# Fitting a nanobody to a STAS-like domain

The surface this nanobody covers is a mostly helical patch, with adjoining loops, on a STAS-like domain-containing protein from Alphaproteobacteria. It mixes aromatic and aliphatic side chains with charged ones.

Target sequence: MVITVLDHVPHCYTPQDGTVILALLRPAFARGQRITLSFSGVSDVPSSFINASLVPFVQAYGADWVKAHLVLTGVTRQVADMVRRCFANAERILEAA

Starting nanobody: QVQLVESGGGSVQAGGSLRLSCAASGVTFSEALMGWFRQAPGKQREFVAAIYPFTGRTYYADSVKGRFTITRDNAKNTMYLQMDSLKPEDTAVYYCNARALGEDGKVRNYWGQGTQVTVSS

Computed backbone of the complex, before any changes:
Amino acid sequence: MVITVLDHVPHCYTPQDGTVILALLRPAFARGQRITLSFSGVSDVPSSFINASLVPFVQAYGADWVKAHLVLTGVTRQVADMVRRCFANAERILEAA
Amino acid sequence: QVQLVESGGGSVQAGGSLRLSCAASGVTFSEALMGWFRQAPGKQREFVAAIYPFTGRTYYADSVKGRFTITRDNAKNTMYLQMDSLKPEDTAVYYCNARALGEDGKVRNYWGQGTQVTVSS
């Protein structure tokens, strides 16, 4: 299953933009589906977008599961780095409880 | 809506065993990150064990690894903590915790009221 971010939001600037993407992913993940999420056309994202779109799955399902079921494509270096940073922070919070 | 109810606490001598239970309603254990935390008098609440949704992968604090076992029964929506080789330092109030992703996309933490475990020498 492939979801292209810019088919569903005009840009990736806000938590509200992120919640649109989360809402697309959630039912597919609940069915255990593996998803390709394309950032084609997106040059950069703030942490607030990633924290609203993807991090809730890390907090609820665990990073290992998310990495097994989510493939990111079309990412710039900035986008990839932001996702990595936000996921790492979410993992530490789970362990610290 | 969400309710977590711990049971199975009590007093035992060092070296003894107890089994804690957490029954839940309003949340599905196979889809939530479930865990046990404990708080001893005068100390901060600390992580004990967790079981991840879907896969059932488990994770333990170093202080209990090898002595405690977390399991779940998805059909009964119940999770367990088997505590063996208990030590006086395991004395605490034990709390059931659930982290669930809501339909609104927000992660919420739910806590039980706690059950006392007392280990005497």

Every structure and binding outcome here comes from computation, with nothing measured experimentally. Residues are numbered sequentially along each chain, not by an antibody scheme. Substitutions always refer to the binder, whose variable loops are CDR1, CDR2 and CDR3. Each design modifies the running best, initially the starting nanobody.

## 1. Leu33→Asp and Tyr52→Leu

Leu33 in CDR1 grazes target Gln59, Ala60 and Leu94, while Tyr52 in CDR2 rests on target Tyr61 and Gly62. What happens with an acid at the first position and leucine at the second?

Prediction: Computed binding is far weaker, with no reliable pose, and the pair is dropped. Burying a charge or losing the aromatic ring could each be responsible.

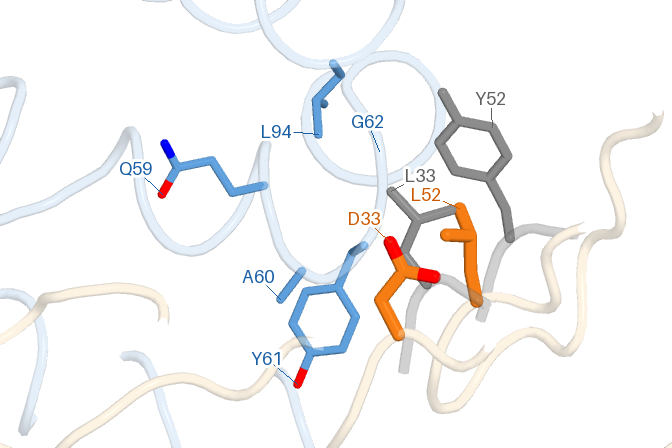
Leu33→Asp and Tyr52→Leu, with old side chains in gray, new ones in orange, and target Gln59, Ala60, Tyr61, Gly62 and Leu94 in blue. Only one of the repeated predictions is pictured each time, with dashes for its possible hydrogen bonds; only those that persist from model to model count as bonds in the text.

## 2. Val107→Thr

Val107 in CDR3 lies against target Pro56 and Gln59. Does it matter if a hydroxyl replaces one of its methyl groups?

Prediction: The substitution is computed to be strongly unfavorable and is discarded. No dependable pose emerges, so contacts cannot explain the loss.

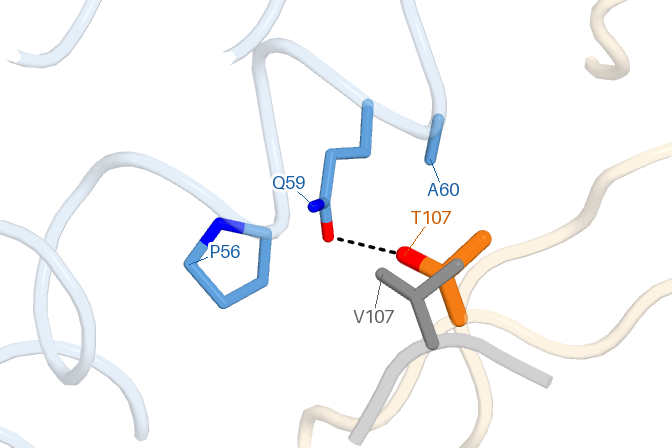
Val107→Thr beside target Pro56, Gln59 and Ala60.

## 3. Leu33→Ala and Val107→Thr

Binder Leu33 and Val107 both lie near target Gln59, with Leu33 also brushing target Ala60 and Leu94. How does threonine fare when position 33 shrinks to alanine?

Prediction: Predicted binding is improved, and this becomes the running best. Ala33 forms a backbone-to-backbone hydrogen bond with target Ala60, while Thr107 hydrogen-bonds to target Gln59 and the Pro56 backbone. Since threonine alone fares badly, alanine may let the loops settle where the hydroxyl finds partners.

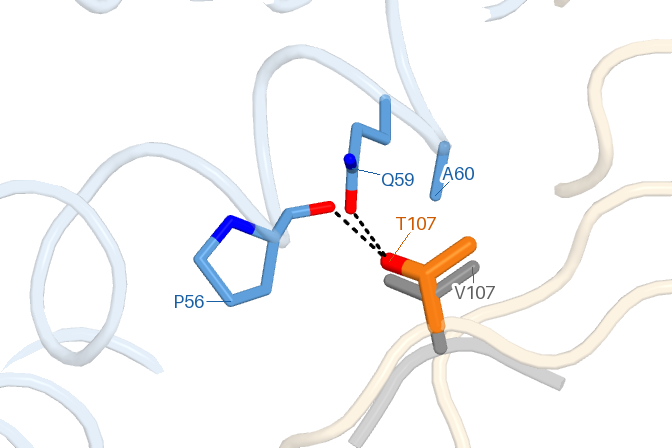
Val107→Thr with target Pro56, Gln59 and Ala60.

## 4. Phe54→Tyr and Leu101→His

Phe54 in CDR2 meets target Tyr61 and Trp65. Leu101 in CDR3 nestles against target Arg26, Pro56 and Phe57, its backbone hydrogen-bonded to that arginine. How do more polar side chains suit these places?

Prediction: Predicted binding is sharply reduced, and neither substitution is kept. The pose is uncertain, but both add polar atoms at largely hydrophobic contacts, where shedding water may be costly.

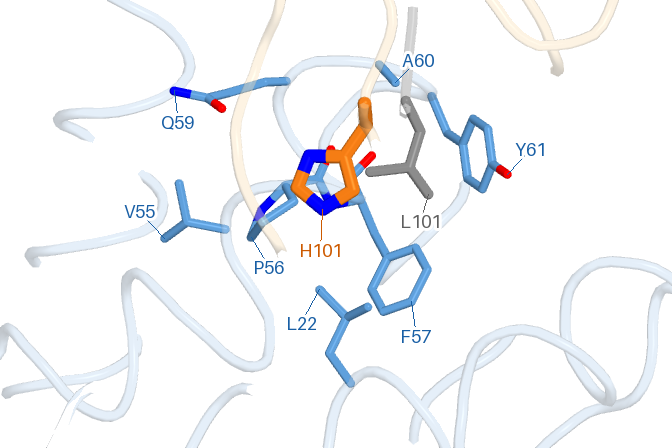
Leu101→His, laid onto the earlier design's pose, near target Leu22, Pro56, Phe57 and Tyr61.

## 5. Phe54→Leu and Arg99→Gly

Phe54 leans on target Tyr61 and Trp65. Arg99 in CDR3 touches target Leu94 and hydrogen-bonds to the target's Gln59 backbone. What follows from making both smaller?

Prediction: The pair is computed to be highly unfavorable, gives no trustworthy pose, and is set aside. Lost aromatic contact and a floppier CDR3 are both plausible causes.

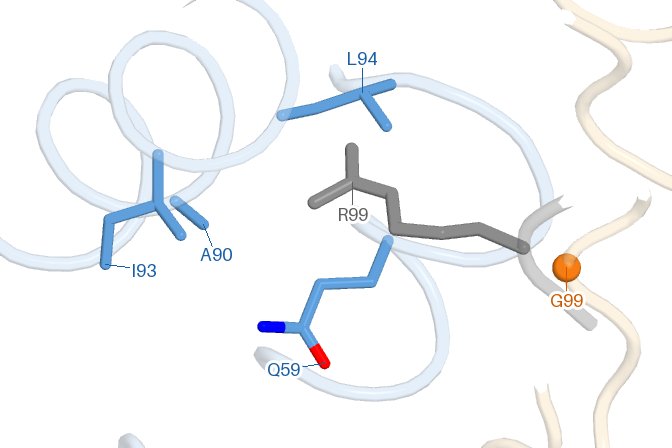
Arg99→Gly near target Gln59, Ile93 and Leu94.

## 6. Asn97→Val and Gly102→Glu

In CDR3, Asn97 has no lasting target contact, and the Gly102 backbone hydrogen-bonds to target Arg26. What do valine and glutamate bring?

Prediction: Predicted binding is stronger, and both are carried forward. Val97 reaches target Leu94, Glu102 keeps the backbone bond, and binder Phe37 shifts onto target Leu94 and Glu95. Hydrophobic contact or a negative charge near target Arg26 might help, although Glu102 shows no salt bridge.

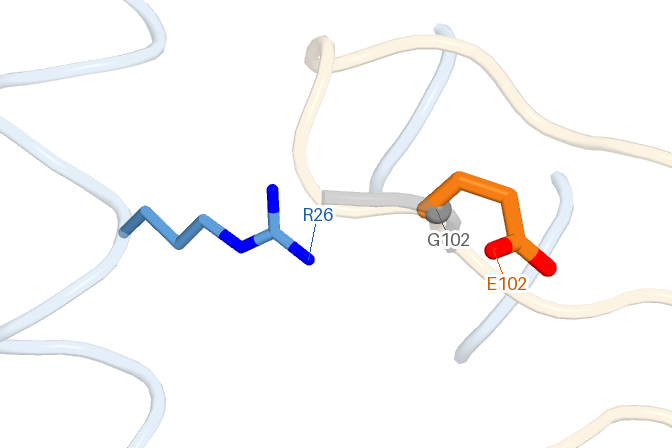
Gly102→Glu beside target Arg26.

## 7. Gly105→Ile

Gly105 in CDR3 only skims target Leu22, Arg26 and Pro56. What does a branched hydrophobic side chain do here?

Prediction: Modelled binding is much weaker, so glycine stays. Ile105 does contact target Thr19 and Leu22, but the loop may depend on glycine's small size or backbone freedom.

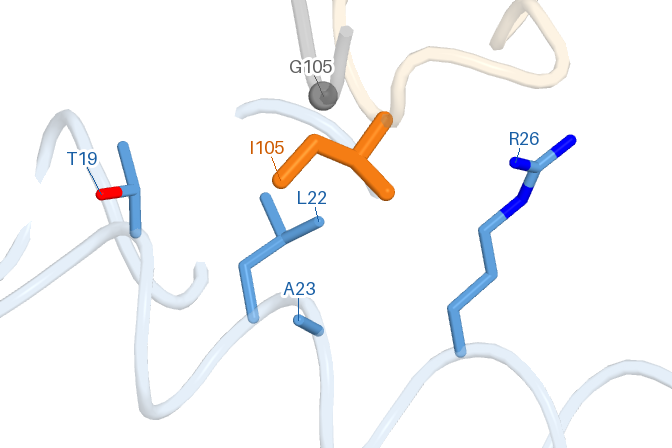
Gly105→Ile near target Thr19, Leu22, Ala23 and Arg26.

## 8. Thr55→Ser

Thr55 in CDR2 sits against target Asp64 and Trp65. What is the effect of removing its methyl group?

Prediction: The substitution is computed to be favorable and joins the running best. Ser55 only brushes target Trp65. Binder Thr107 regains a hydrogen bond to the target's Pro56 backbone, while others disappear, including that of binder Ala33. Relief of crowding is possible, but the contacts give no clear explanation.

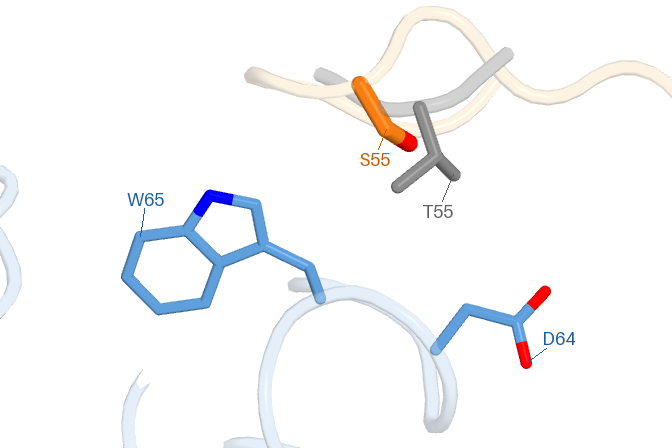
Thr55→Ser beside target Asp64 and Trp65.

## 9. Met34→His and Ser55→Ile

Met34 in CDR1 lightly touches target Leu94, as Ser55 does target Trp65. How do histidine and isoleucine compare?

Prediction: Predicted binding is reduced, and the running best stands. His34 remains marginal, and Ile55 finds no stable contact. Bulk at 55 may be unwelcome, or histidine may disturb a position that usually faces the nanobody core.

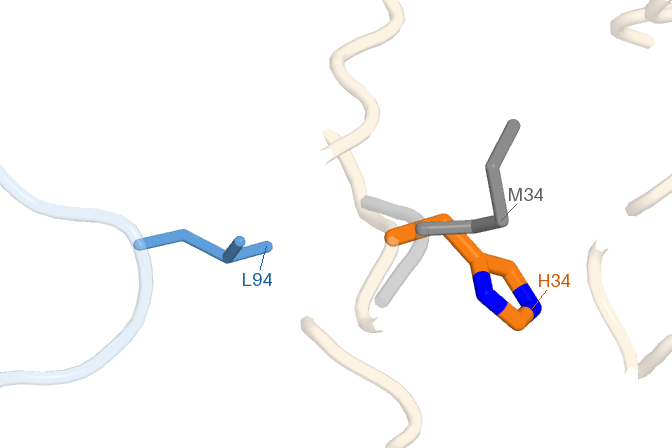
Met34→His near target Leu94.

## 10. Val97→Asn

In the running best, Val97 makes only glancing contact with target Leu94. What if the original asparagine returns?

Prediction: Predicted binding is essentially unchanged, and Val97 is retained. Asn97 again has no persistent partner. This suggests that Gly102→Glu supplies the gain in design 6, though position 55 has changed since.

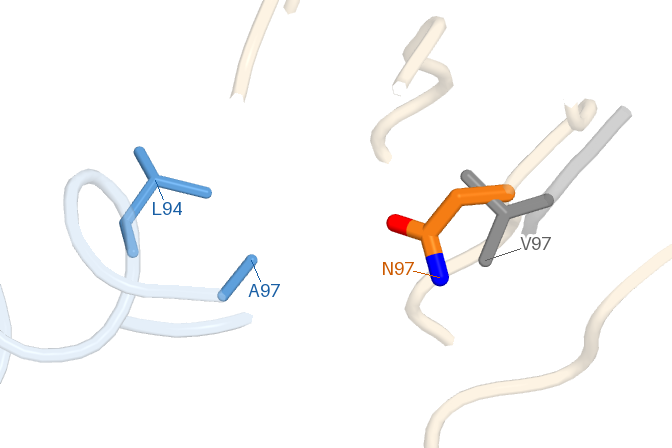
Val97→Asn near target Leu94 and Ala97.

## 11. Leu101→Gln

Leu101 presses on target Arg26 and Phe57, with a backbone hydrogen bond to the former. Can a polar side chain of similar size do the same job?

Prediction: Glutamine is computed to be very unfavorable, leaving no credible pose, and leucine stays. This lone substitution suggests that the site needs a hydrophobic group, consistent with design 4.

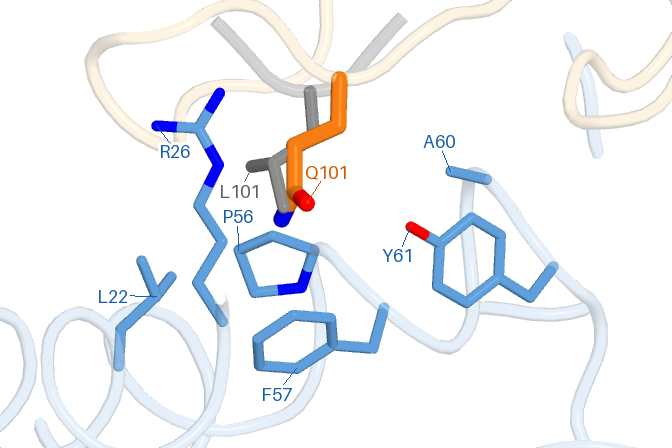
Leu101→Gln among target Leu22, Arg26, Pro56 and Phe57.

## 12. Glu31→His and Phe54→Trp

Glu31 in CDR1 grazes target Ala30, Ala60 and Tyr61, and Phe54 lies on target Tyr61 and Trp65. What comes of exchanging the acid and enlarging the ring?

Prediction: Predicted binding is far weaker, and both are rejected. His31 and Trp54 keep the same neighbors, so contacts do not explain the drop. Either the lost charge or an awkward fit of tryptophan could contribute.

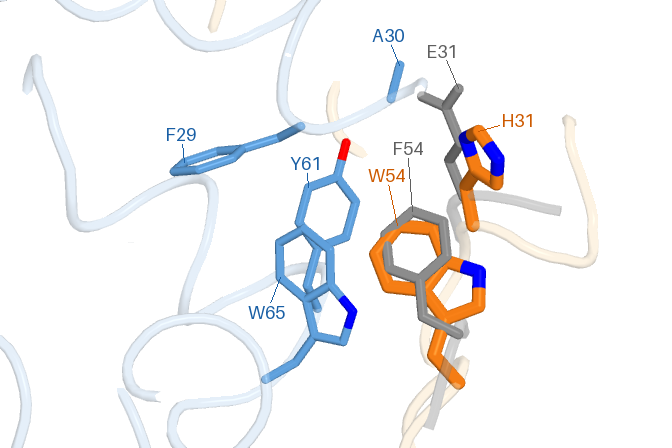
Glu31→His and Phe54→Trp near target Phe29, Ala30, Tyr61 and Trp65.

## 13. Arg99→Thr and Arg108→Tyr

In CDR3, Arg99 now rests on target Gln59 and Leu94, while Arg108 has no regular target partner. What happens when both positive charges go?

Prediction: Predicted binding is improved, giving a new running best. Thr99 keeps contact with target Gln59, and Tyr108 remains unengaged. Binder Glu31 gains a salt bridge to target Arg26 and a hydrogen bond to target Tyr61, and binder Phe37 meets target Ile93. Less bulk or less positive charge may let the nanobody reseat, but neither substitution can be credited alone.

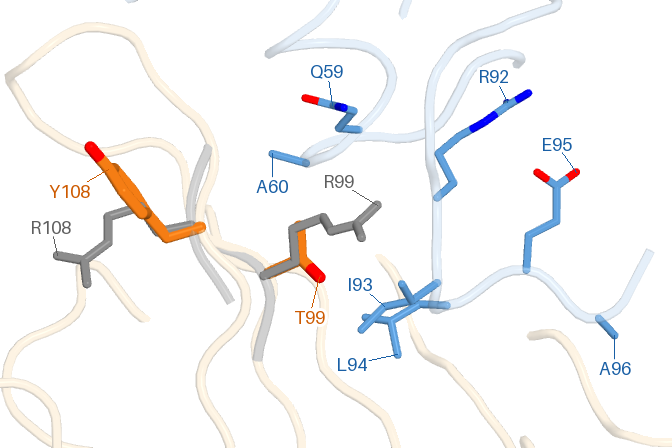
Arg99→Thr and Arg108→Tyr with target Gln59, Ala60, Ile93 and Leu94.

## 14. Ala32→Gly and Tyr52→Phe

Ala32 in CDR1 skims target Ala60. Tyr52 covers target Ala60, Tyr61, Gly62 and Leu94 and hydrogen-bonds to that leucine's backbone. What does trimming a methyl and a hydroxyl do?

Prediction: The pair is computed to be strongly unfavorable and is not adopted. Phe52 keeps most of the packing but cannot make the hydrogen bond, and binder Glu31 loses its polar links. The hydroxyl may anchor the pose, although Gly32 could also loosen CDR1.

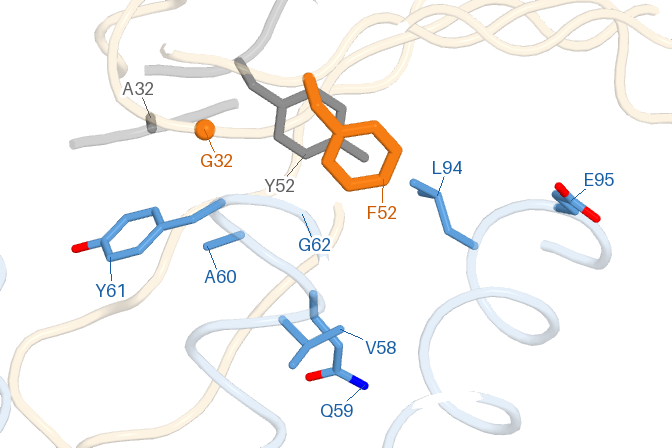
Ala32→Gly and Tyr52→Phe near target Ala60, Tyr61, Gly62 and Leu94.

## 15. Gly35→Ile and Leu101→Trp

Gly35 in CDR1 scarcely reaches target Leu94, while Leu101 fits against target Leu22, Arg26 and Phe57. How are larger hydrophobic residues received?

Prediction: Computed binding is weaker, leaving the running best in place. Trp101 spreads onto target Pro56, Ala60 and Tyr61 but loses the backbone bond to target Arg26, and binder Tyr52 loses its hydrogen bond too. Ile35 stays peripheral. Either bulky residue may push polar partners out of alignment.

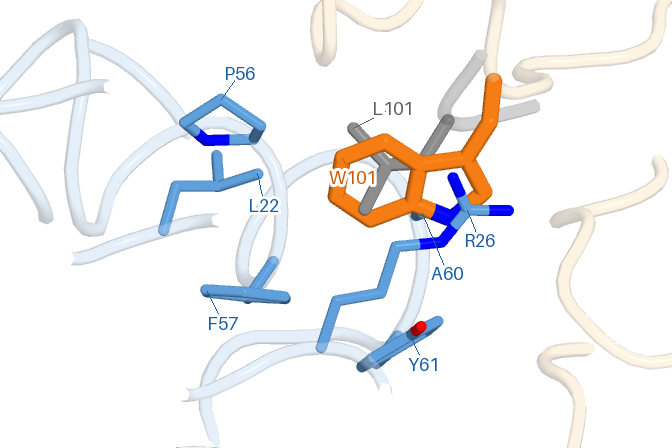
Leu101→Trp among target Leu22, Arg26, Pro56, Phe57 and Tyr61.

## 16. Pro53→His

Pro53 in CDR2 sits on target Ala60 and Tyr61. Can histidine take its place?

Prediction: Predicted binding is reduced, so proline remains. His53 has no steady partner, and binder Tyr52 loses its bond to the target's Leu94 backbone. Proline probably both fits the surface and shapes the loop for its neighbor.

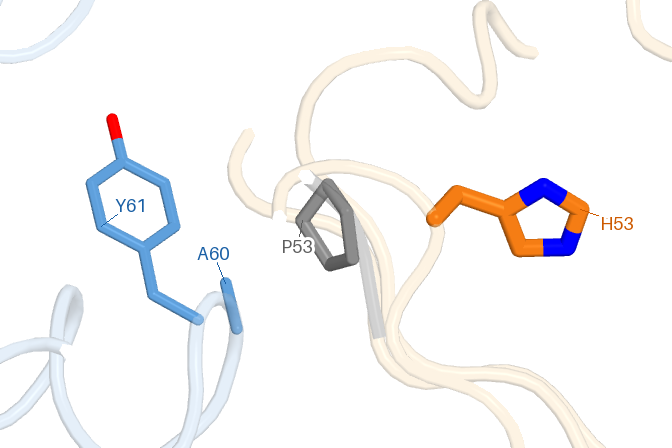
Pro53→His beside target Ala60 and Tyr61.

## 17. Ser55→Phe

Ser55 lies at the edge of target Trp65. What does an aromatic ring make of that position?

Prediction: The substitution is computed to be unfavorable, and serine is kept. Phe55 contacts target Asp64, Trp65 and Ala68, but binder Glu31 loses its links to target Arg26 and Tyr61. Bulk here may shift the whole binder, in keeping with the threonine and isoleucine designs.

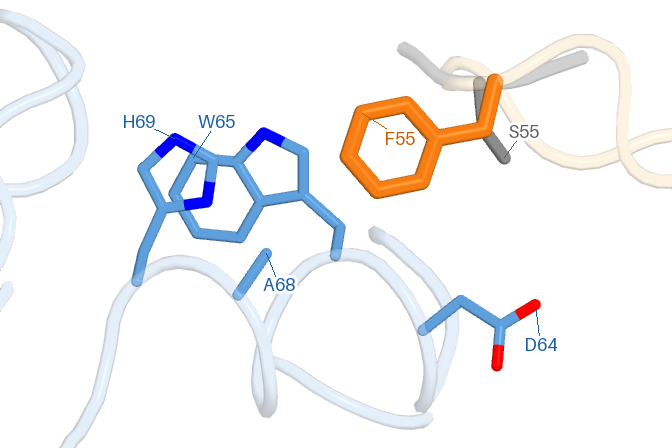
Ser55→Phe, with the old binder laid onto the new pose, near target Asp64, Trp65, Ala68 and His69.

## What this target wants

The best overall is design 13, with far stronger predicted binding than the start and a confidently modelled interface. It carries Leu33→Ala, Thr55→Ser, Asn97→Val, Arg99→Thr, Gly102→Glu, Val107→Thr and Arg108→Tyr.

Final nanobody: QVQLVESGGGSVQAGGSLRLSCAASGVTFSEAAMGWFRQAPGKQREFVAAIYPFSGRTYYADSVKGRFTITRDNAKNTMYLQMDSLKPEDTAVYYCVATALEEDGKTYNYWGQGTQVTVSS

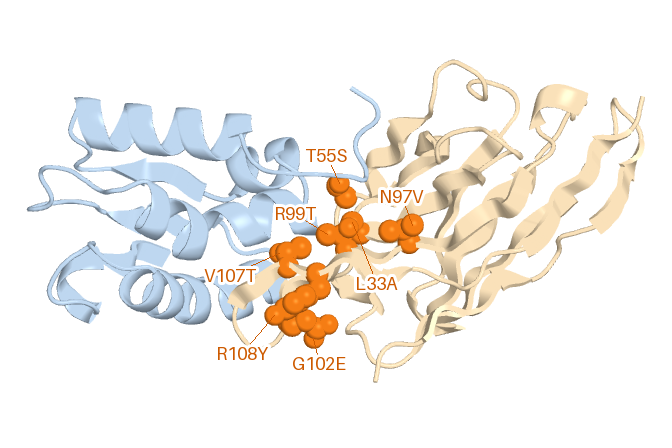
The final complex, with the target pale blue, the binder pale orange, and side chains that differ from the start as orange spheres.

The predictions favor a CDR2 with Tyr52, Pro53 and Phe54 spread over target Ala60, Tyr61 and Trp65, with Tyr52 also hydrogen-bonded to the target's Leu94 backbone. Around target Arg26, they favor a medium-sized hydrophobic residue at binder position 101, backbone hydrogen bonds from Leu101 and Glu102, and a salt bridge from binder Glu31. Binder Thr107 suits target Pro56 and Gln59 when accompanied by the small Ala33. Framework residues Phe37, Phe47 and Trp111 cover the target loop bearing Ile93, Leu94 and Ala96.

Elsewhere in the binder, the predictions favor small residues at 55 and 105, and Thr99 with Tyr108 over the original arginines, while position 97 accepts valine or asparagine. They argue against polar side chains at 101, against disturbing positions 52 to 54, and against bulk that gains local contact while costing polar interactions elsewhere.